# Mutations in a minibinder against a TerD domain-containing protein

Target, a TerD domain-containing protein: MELNLSKDTLMLDLTKVSPSLTRLRGALNWELHPMASKGHEFDLDIFMFLTSNGSIQGDMKNVCFFNNKDCYNGAVVLPRDNRNGADTAGQDDEEIFVEIGKIPAHIDKVEHFVFLHDAVTRQQDLSMISGGSFKLYDQDNKLLAEYKLQQFVNHTALHVGTLQRTADGWGFQPMGESAAANPNQVLQAFA

Starting minibinder: VSESGIRGFVARLRNAPPSERPKTARLIAAFEQIENPPDFDLDRLVVFARDFLEDMERLGDPPEEIERMRAALERLERLQRERQ

Folding the sequences together gives this model.
């Protein structure tokens, strides 16, 4: 089912669409505008914020990123090598793994963000992305949703979406919101 | 500046009363505890740490914390140079 990556898209009820869900795989892929290749690679850094009531409780163990790729013994995991943004052959460029049952009880949201690496120095922004998608799969590689990336402006950060506890289980709220922000500004907002 | 999800979120935090702003000391300690990252991660860590220090300075964080973070950044930058 193709949807827009937008805060106006309805939350996906993961418990309803995948009652036996144990492992969620998020796959972000993107294509660049032909004019975007310059002297620098176009690198998106994934940051996952495990929050309780909007806070990581001042603790970097709740931030899954390039220097902390495994939170809570496999609850939220980034693959070892995320440097591939130039492979546009329809392969997933960045992947995120979440083991639903391993998320500690006090964590009520897993925020999904990406940031354009060193964007000011490299004179890059998200408007260089010509297309792409964020896809959610279950543990059996069943596609649960495909969210199409919308057009971005001269921003450097993207709130992909929020995995959150619901009354009956879990849901994923696509967001698709962007801003001119570095990872530290967003980190402080959750700290 | 228009309100977006991220931008609104960050702006609201910056306008929060001081008792609602997170303490930075634990975040600084995280940078201080980084010992021997892979070369790829080190390059990213230096950028991340530099941005963090710049934000601390812009926000007027306590001078002692700014100097702790500056020292952490300098250590990471020195490590980066030694690997070249």
């Amino acid at each position: 089912m193709e949807l827009n990556l937008s805060k106006d898209t309805l939350m996906l009820d993961l418990t309803k669409v995948s009652p036996s869900l144990t492992r969620l795989r998020g796959a972000l892929n993107w294509e660049l505008h032909p004019m975007a290749s310059k002297g620098h690679e176009f690198d998106l850094d994934i940051f996952m914020f495990l929050t309780s009531n909007g806070s990581i409780q001042g603790d970097m163990k709740n931030v899954c990123f390039f220097n902390n790729k495994d939170c809570y013994n496999g609850a939220v995991v980034l693959p070892r090598d995320n440097r591939n943004g130039a492979d546009t052959a329809g392969q997933d460029d960045e992947e995120i793994f979440v083991e639903i049952g391993k998320i500690p009880a006090h964590i009520d949201k897993v925020e999904h963000f990406v940031f354009l690496h060193d964007a000011v120095t490299r004179q890059q922004d998200l408007s260089m992305i010509s297309g792409g998608s964020f896809k959610l799969y279950d543990q059996d590689n069943k596609l649960l949703a495909e969210y199409k990336l919308q057009q971005f402006v001269n921003h450097t950060a993207l709130h992909v979406g929020t995995l959150q506890r619901t009354a009956d289980g879990w849901g994923f709220q696509p967001m698709g919101e962007s801003a001119a922000a570095n990872p530290n500004q967003v980190l402080q907002a959750f700290a | 500046v228009s309100e977006s999800g991220i931008r609104g979120f960050v702006a609201r935090l910056r306008n929060a009363p001081p008792s609602e702003r997170p303490k930075t000391a634990r975040l600084i300690a995280a940078f201080e505890q980084i010992e021997n990252p892979p070369d790829f991660d080190l390059d990213r860590l230096v950028v991340f740490a530099r941005d963090f220090l710049e934000d601390m300075e812009r926000l007027g964080d306590p001078p002692e914390e700014i100097e702790r973070m500056r020292a952490a950044l300098e250590r990471l930058e020195r490590l980066q140079r030694e690997r070249q």

All structures and binding effects described here are computational predictions rather than measurements.

## Serine 4 to arginine

The predicted binding outcome for serine 4 to arginine, with the starting design as the reference, is a wash. This loop serine grazes target Glu177, whereas arginine lies near the like-charged target Lys109. Binder Arg7 gains a salt bridge to target Glu177, possibly offsetting that repulsion. The mutation is not retained.

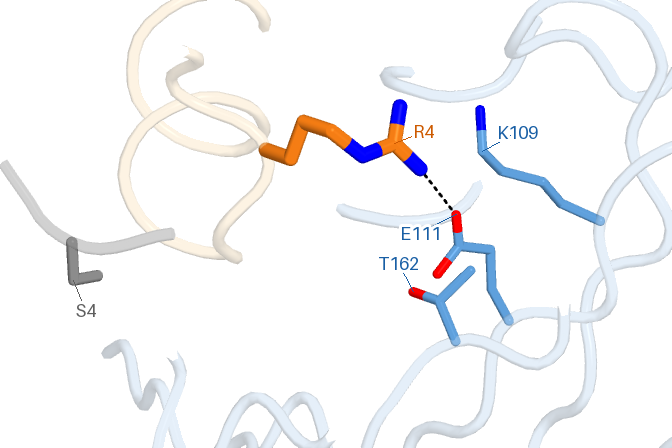
Serine 4 (gray, overlaid on the new pose) to arginine (orange), with target Lys109, Glu111 and Thr162 (blue). In every panel, a dashed line is a polar contact in that particular model; the text follows the consensus of the predictions, so the two can differ.

## Aspartate 41 to tryptophan

Aspartate 41 to tryptophan is likely a setback. The aspartate, in helix 3, forms a salt bridge with target Lys69, which a bulky, neutral ring cannot replace. That loss may be the cause, although the candidate cannot be placed reliably on the target. The reference stands.

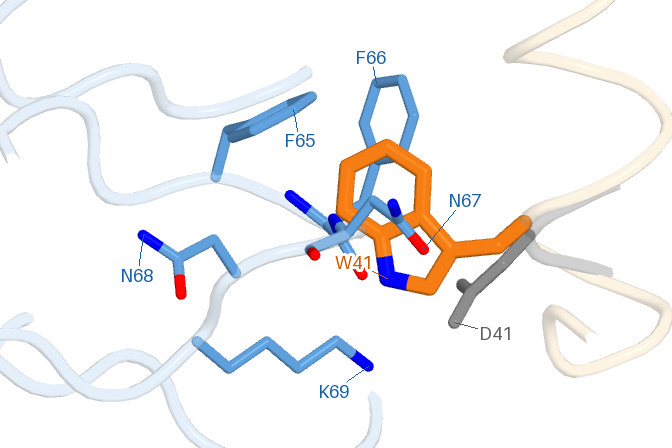
Aspartate 41 to tryptophan, overlaid on the reference pose, with target Phe66, Asn67 and Lys69.

## Valine 10 to alanine

With valine 10 changed to alanine, affinity is expected to stay about the same. The shorter side chain in helix 1 gives up its contact with target Gln185, suggesting that this contact contributes little here. Valine stays.

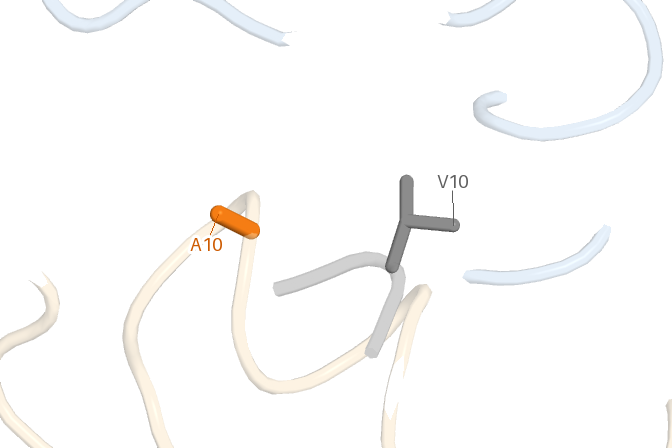
Valine 10 to alanine, with the reference overlaid on the new pose.

## Phenylalanine 52 to valine

With phenylalanine 52 changed to valine, the binder is predicted to far outperform the reference. Both residues rest against target Asn184 from helix 3, and binder Leu27 loses contact with target Leu187, so the contacts do not explain the gain. A compact side chain may simply fit better. This candidate becomes the reference.

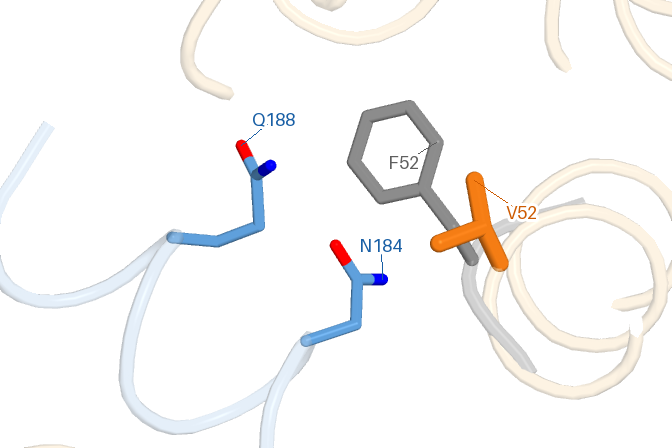
Phenylalanine 52 to valine, with target Asn184 and Gln188.

## Lysine 23 to arginine

Carrying lysine 23 to arginine, the candidate is predicted to bind much like the reference. The loop lysine only brushes target Gln188, and arginine keeps the charge without finding a steady partner. Lysine stays.

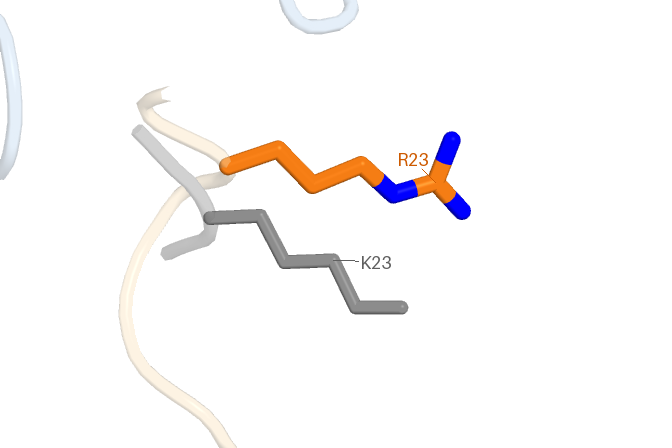
Close-up of lysine 23 to arginine.

## Phenylalanine 9 to methionine, leucine 27 to isoleucine, leucine 45 to arginine, valine 52 to glutamine

Together, these mutations make predicted binding far weaker. Binder Met9 and Gln52 keep their predecessors' partners, while Ile27 in helix 2 moves from target Met60 to Gly58. Binder Arg45 only skims target Phe66 and Asn67, where leucine sat snugly. The pose shifts, and binder Asp41 loses its salt bridge. A charge may suit the target's aromatic ring poorly, but no single mutation can be blamed, and none is kept.

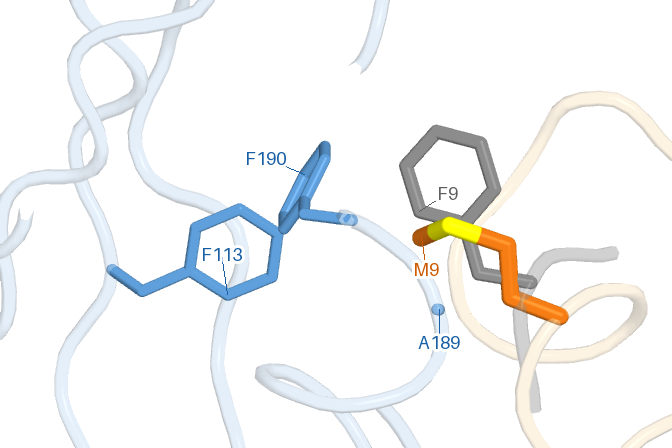
Phenylalanine 9 to methionine, with target Phe113, Ala189 and Phe190.

## Arginine 26 to glutamine, arginine 44 to leucine, leucine 45 to aspartate, phenylalanine 48 to tryptophan

Relative to the reference, the computed outcome for this set is a large loss. In the reference, binder Arg26 hydrogen-bonds to the backbone of target Gly58, and binder Arg44 pairs with target Asp43 and Asp45. Binder Leu45 and Phe48 together cover target Phe47, Phe65 and Phe66. The candidate has no reliable placement. Lost salt bridges, an acid beside aromatic rings and an oversized side chain are plausible causes that cannot be separated. The set is discarded.

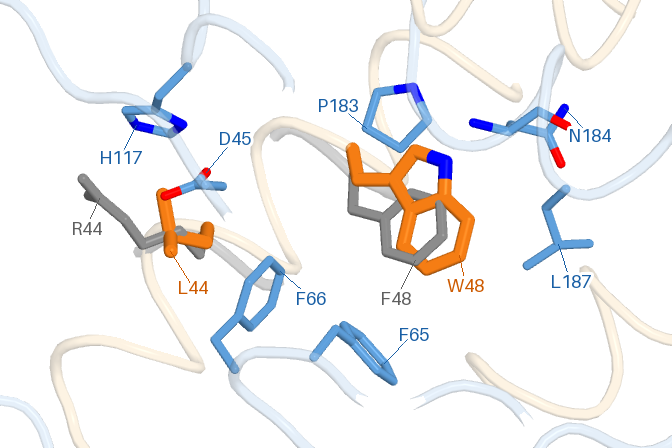
Phenylalanine 48 to tryptophan and arginine 44 to leucine, overlaid on the reference pose, with target Asp45, Phe65, Phe66 and Pro183.

## Aspartate 51 to isoleucine

Aspartate 51 to isoleucine is likely neutral. Either side chain lies against target Asn182 from helix 3, so the charge appears dispensable. The reference is unchanged.

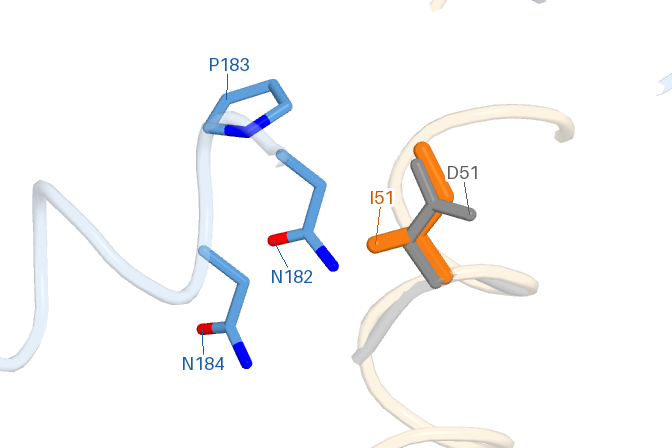
Aspartate 51 to isoleucine, with target Asn182, Pro183 and Asn184.

## Isoleucine 6 to glutamate, phenylalanine 40 to aspartate, leucine 45 to methionine, phenylalanine 48 to tyrosine

Once these mutations are in place, predicted affinity is lower. In helix 1, binder Ile6 occupies a largely nonpolar surface including target Phe113, Ala157 and Val186, whereas glutamate makes no lasting contact. Binder Asp40 turns a packing contact with target Arg83 into a salt bridge, and binder Met45 keeps leucine's partners. Binder Tyr48 hydrogen-bonds to target Asp45 but leaves target Phe65 and Asn184, and the pose shifts. Lost packing may outweigh the new polar bonds, though individual effects are unresolved. None is carried forward.

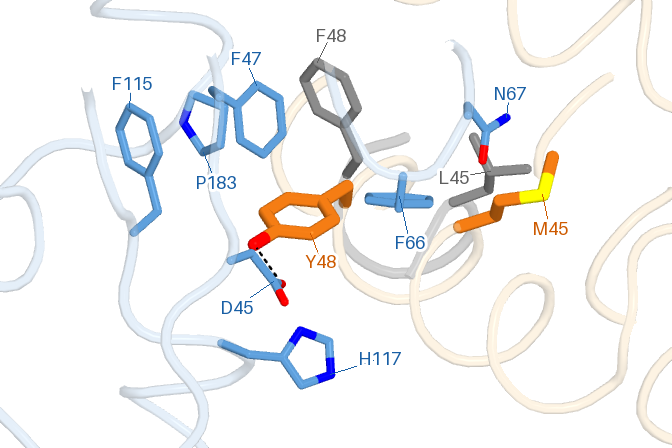
Phenylalanine 48 to tyrosine and leucine 45 to methionine, with target Asp45, Phe47, Phe66 and Asn67.

## Phenylalanine 9 to glutamate

With phenylalanine 9 changed to glutamate, the modelled binder outperforms the reference. The ring in helix 1 contacts target Ala189 and Phe190, while glutamate scarcely reaches the former. Binder Ile6 now meets target Phe190, and binder Val10 meets target Ala181. Other contacts are lost, but the benefit may come from this resettling of the helix. This candidate becomes the reference.

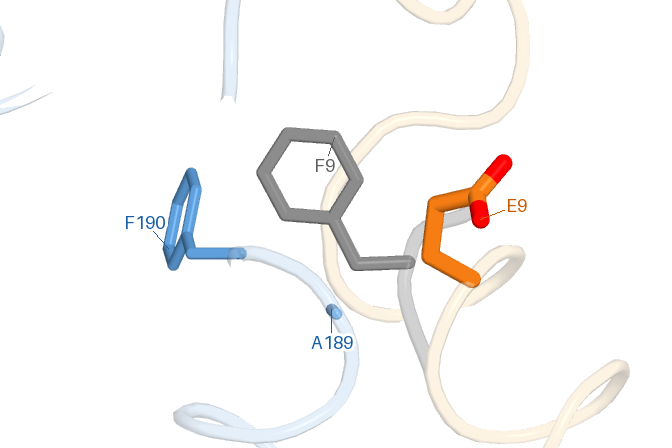
Phenylalanine 9 to glutamate, with target Ala189 and Phe190.

## Glycine 5 to glutamine

Carrying glycine 5 to glutamine, the candidate is predicted to bind far more weakly than the reference. Glycine, in the loop before helix 1, lightly touches target Glu177. Glutamine holds no steady contact, and the binder adopts a different pose. Glycine's small size or backbone freedom may be needed here, and it is retained.

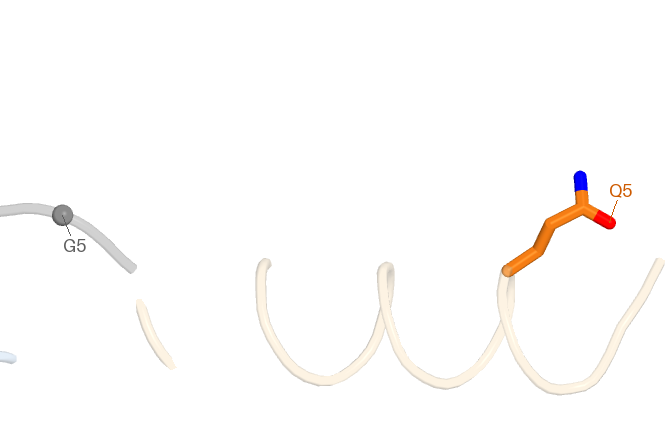
Glycine 5 to glutamine, with the reference overlaid on the new pose.

## Arginine 7 to phenylalanine

Arginine 7 to phenylalanine makes computed binding stronger. The helix 1 arginine contacts target His155 and Ala179 and hydrogen-bonds to the backbone of target Ser178. Phenylalanine instead spreads across target Phe113, Ala157, His159 and Glu177 through Ala179. Burying this strand surface under a flat, nonpolar ring probably more than repays the lost hydrogen bond. The mutation joins the reference.

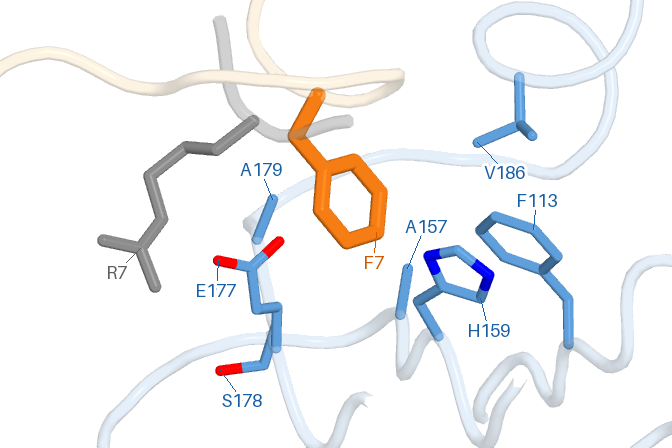
Arginine 7 to phenylalanine, with target Phe113, Ala157, His159 and Ala179.

## Phenylalanine 40 to arginine

Against the reference, the predicted outcome for phenylalanine 40 to arginine is essentially even. This helix 3 phenylalanine has no stable target contact in the current reference, and arginine only grazes target Asp45 and Glu94, without a salt bridge. The candidate is set aside.

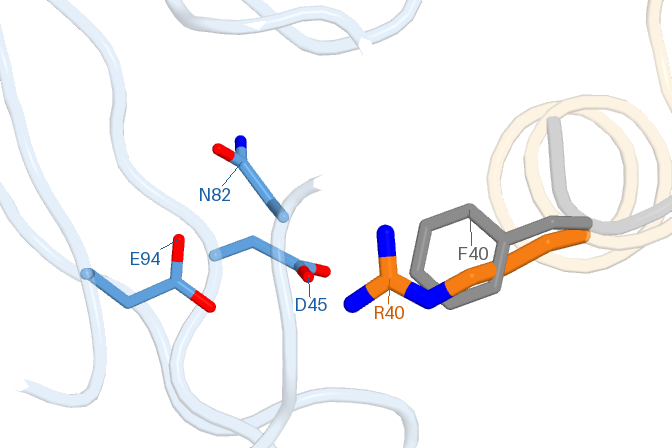
Phenylalanine 40 to arginine, with target Asp45, Asn82 and Glu94.

## Aspartate 43 to phenylalanine

Changing binder aspartate 43 to phenylalanine is likely a wash. The ring turns a glancing contact between this helix 3 position and target His117 into closer packing, but binder Arg44 loses its salt bridge to target Asp43. The effects may cancel, and the reference stands.

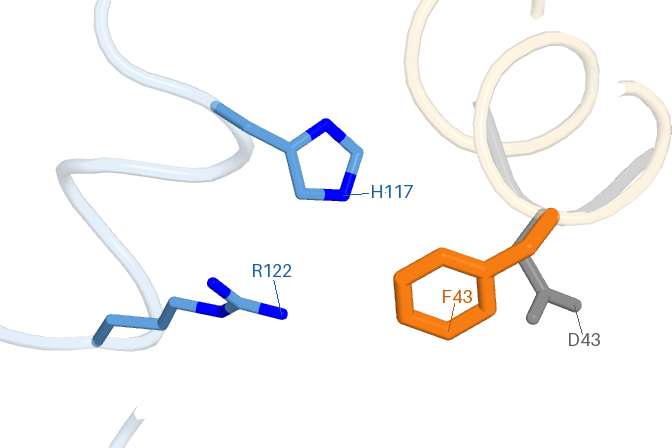
Binder aspartate 43 to phenylalanine, with target His117 and Arg122.

## Glutamate 9 to lysine, arginine 14 to methionine, arginine 26 to phenylalanine, phenylalanine 40 to arginine

With these mutations in the sequence, affinity is expected to be higher. Binder Lys9 adds a hydrogen bond to the backbone of target Ala189. Binder Met14 trades a hydrogen bond to the backbone of target Ala180 for contact with target Gln185. In helix 2, binder Phe26 gives up arginine's bond to target Gly58 and nestles among target Ile56, Gly58, Asp59, Met60, Leu187 and Ala191. Binder Arg40 merely brushes target Asn82. Filling that mostly hydrophobic patch with a ring is a plausible source of the gain, but no candidate isolates it. All four mutations are kept.

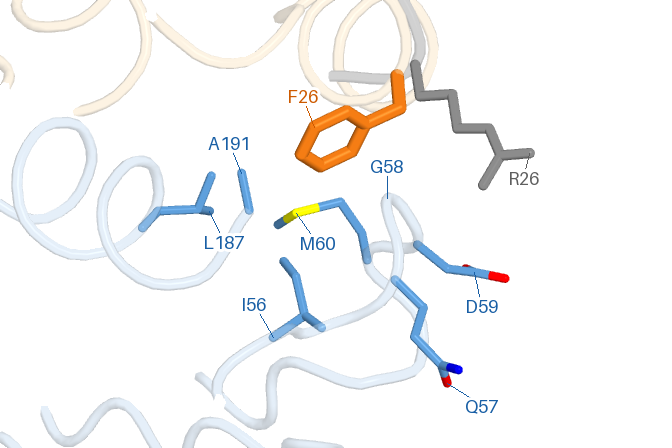
Arginine 26 to phenylalanine, with target Ile56, Met60, Leu187 and Ala191.

## The combined mutations

Best design overall: VSESGIFGKVARLMNAPPSERPKTAFLIAAFEQIENPPDRDLDRLVVFARDVLEDMERLGDPPEEIERMRAALERLERLQRERQ

This design differs from the start at Phe7, Lys9, Met14, Phe26, Arg40 and Val52. It is predicted to bind far better, through a confidently modelled interface.

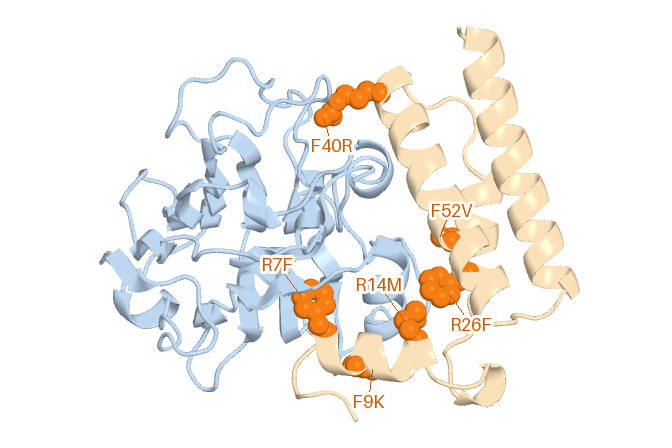
The final complex, with the target in pale blue, the binder in pale orange and side chains that differ from the start as orange spheres.

The predictions favor hydrophobic side chains in helix 1, with binder Ile6 and especially Phe7 covering the surface around target Phe113 and His159. In helix 2, the favored design sets Phe26 and Leu27 against target Met60 and Leu187. In helix 3, it pairs binder Asp41 with target Lys69 and binder Arg44 with target Asp43 and Asp45, while nonpolar binder Leu45 and Phe48 cover the target's aromatic patch. Support for binder positions 6, 26, 27, 44, 45 and 48 rests on contacts and grouped mutations only.

The predictions also favor glycine at binder position 5, a charged residue over phenylalanine at 9, and compact valine over phenylalanine at 52. Positions 4, 10, 23, 40, 43 and 51 appear tolerant of the single mutations tried. Glutamine at 5 and tryptophan at 41 are disfavored, as are combinations that put charge at 6 or 45 or remove the salt bridges of binder Arg44.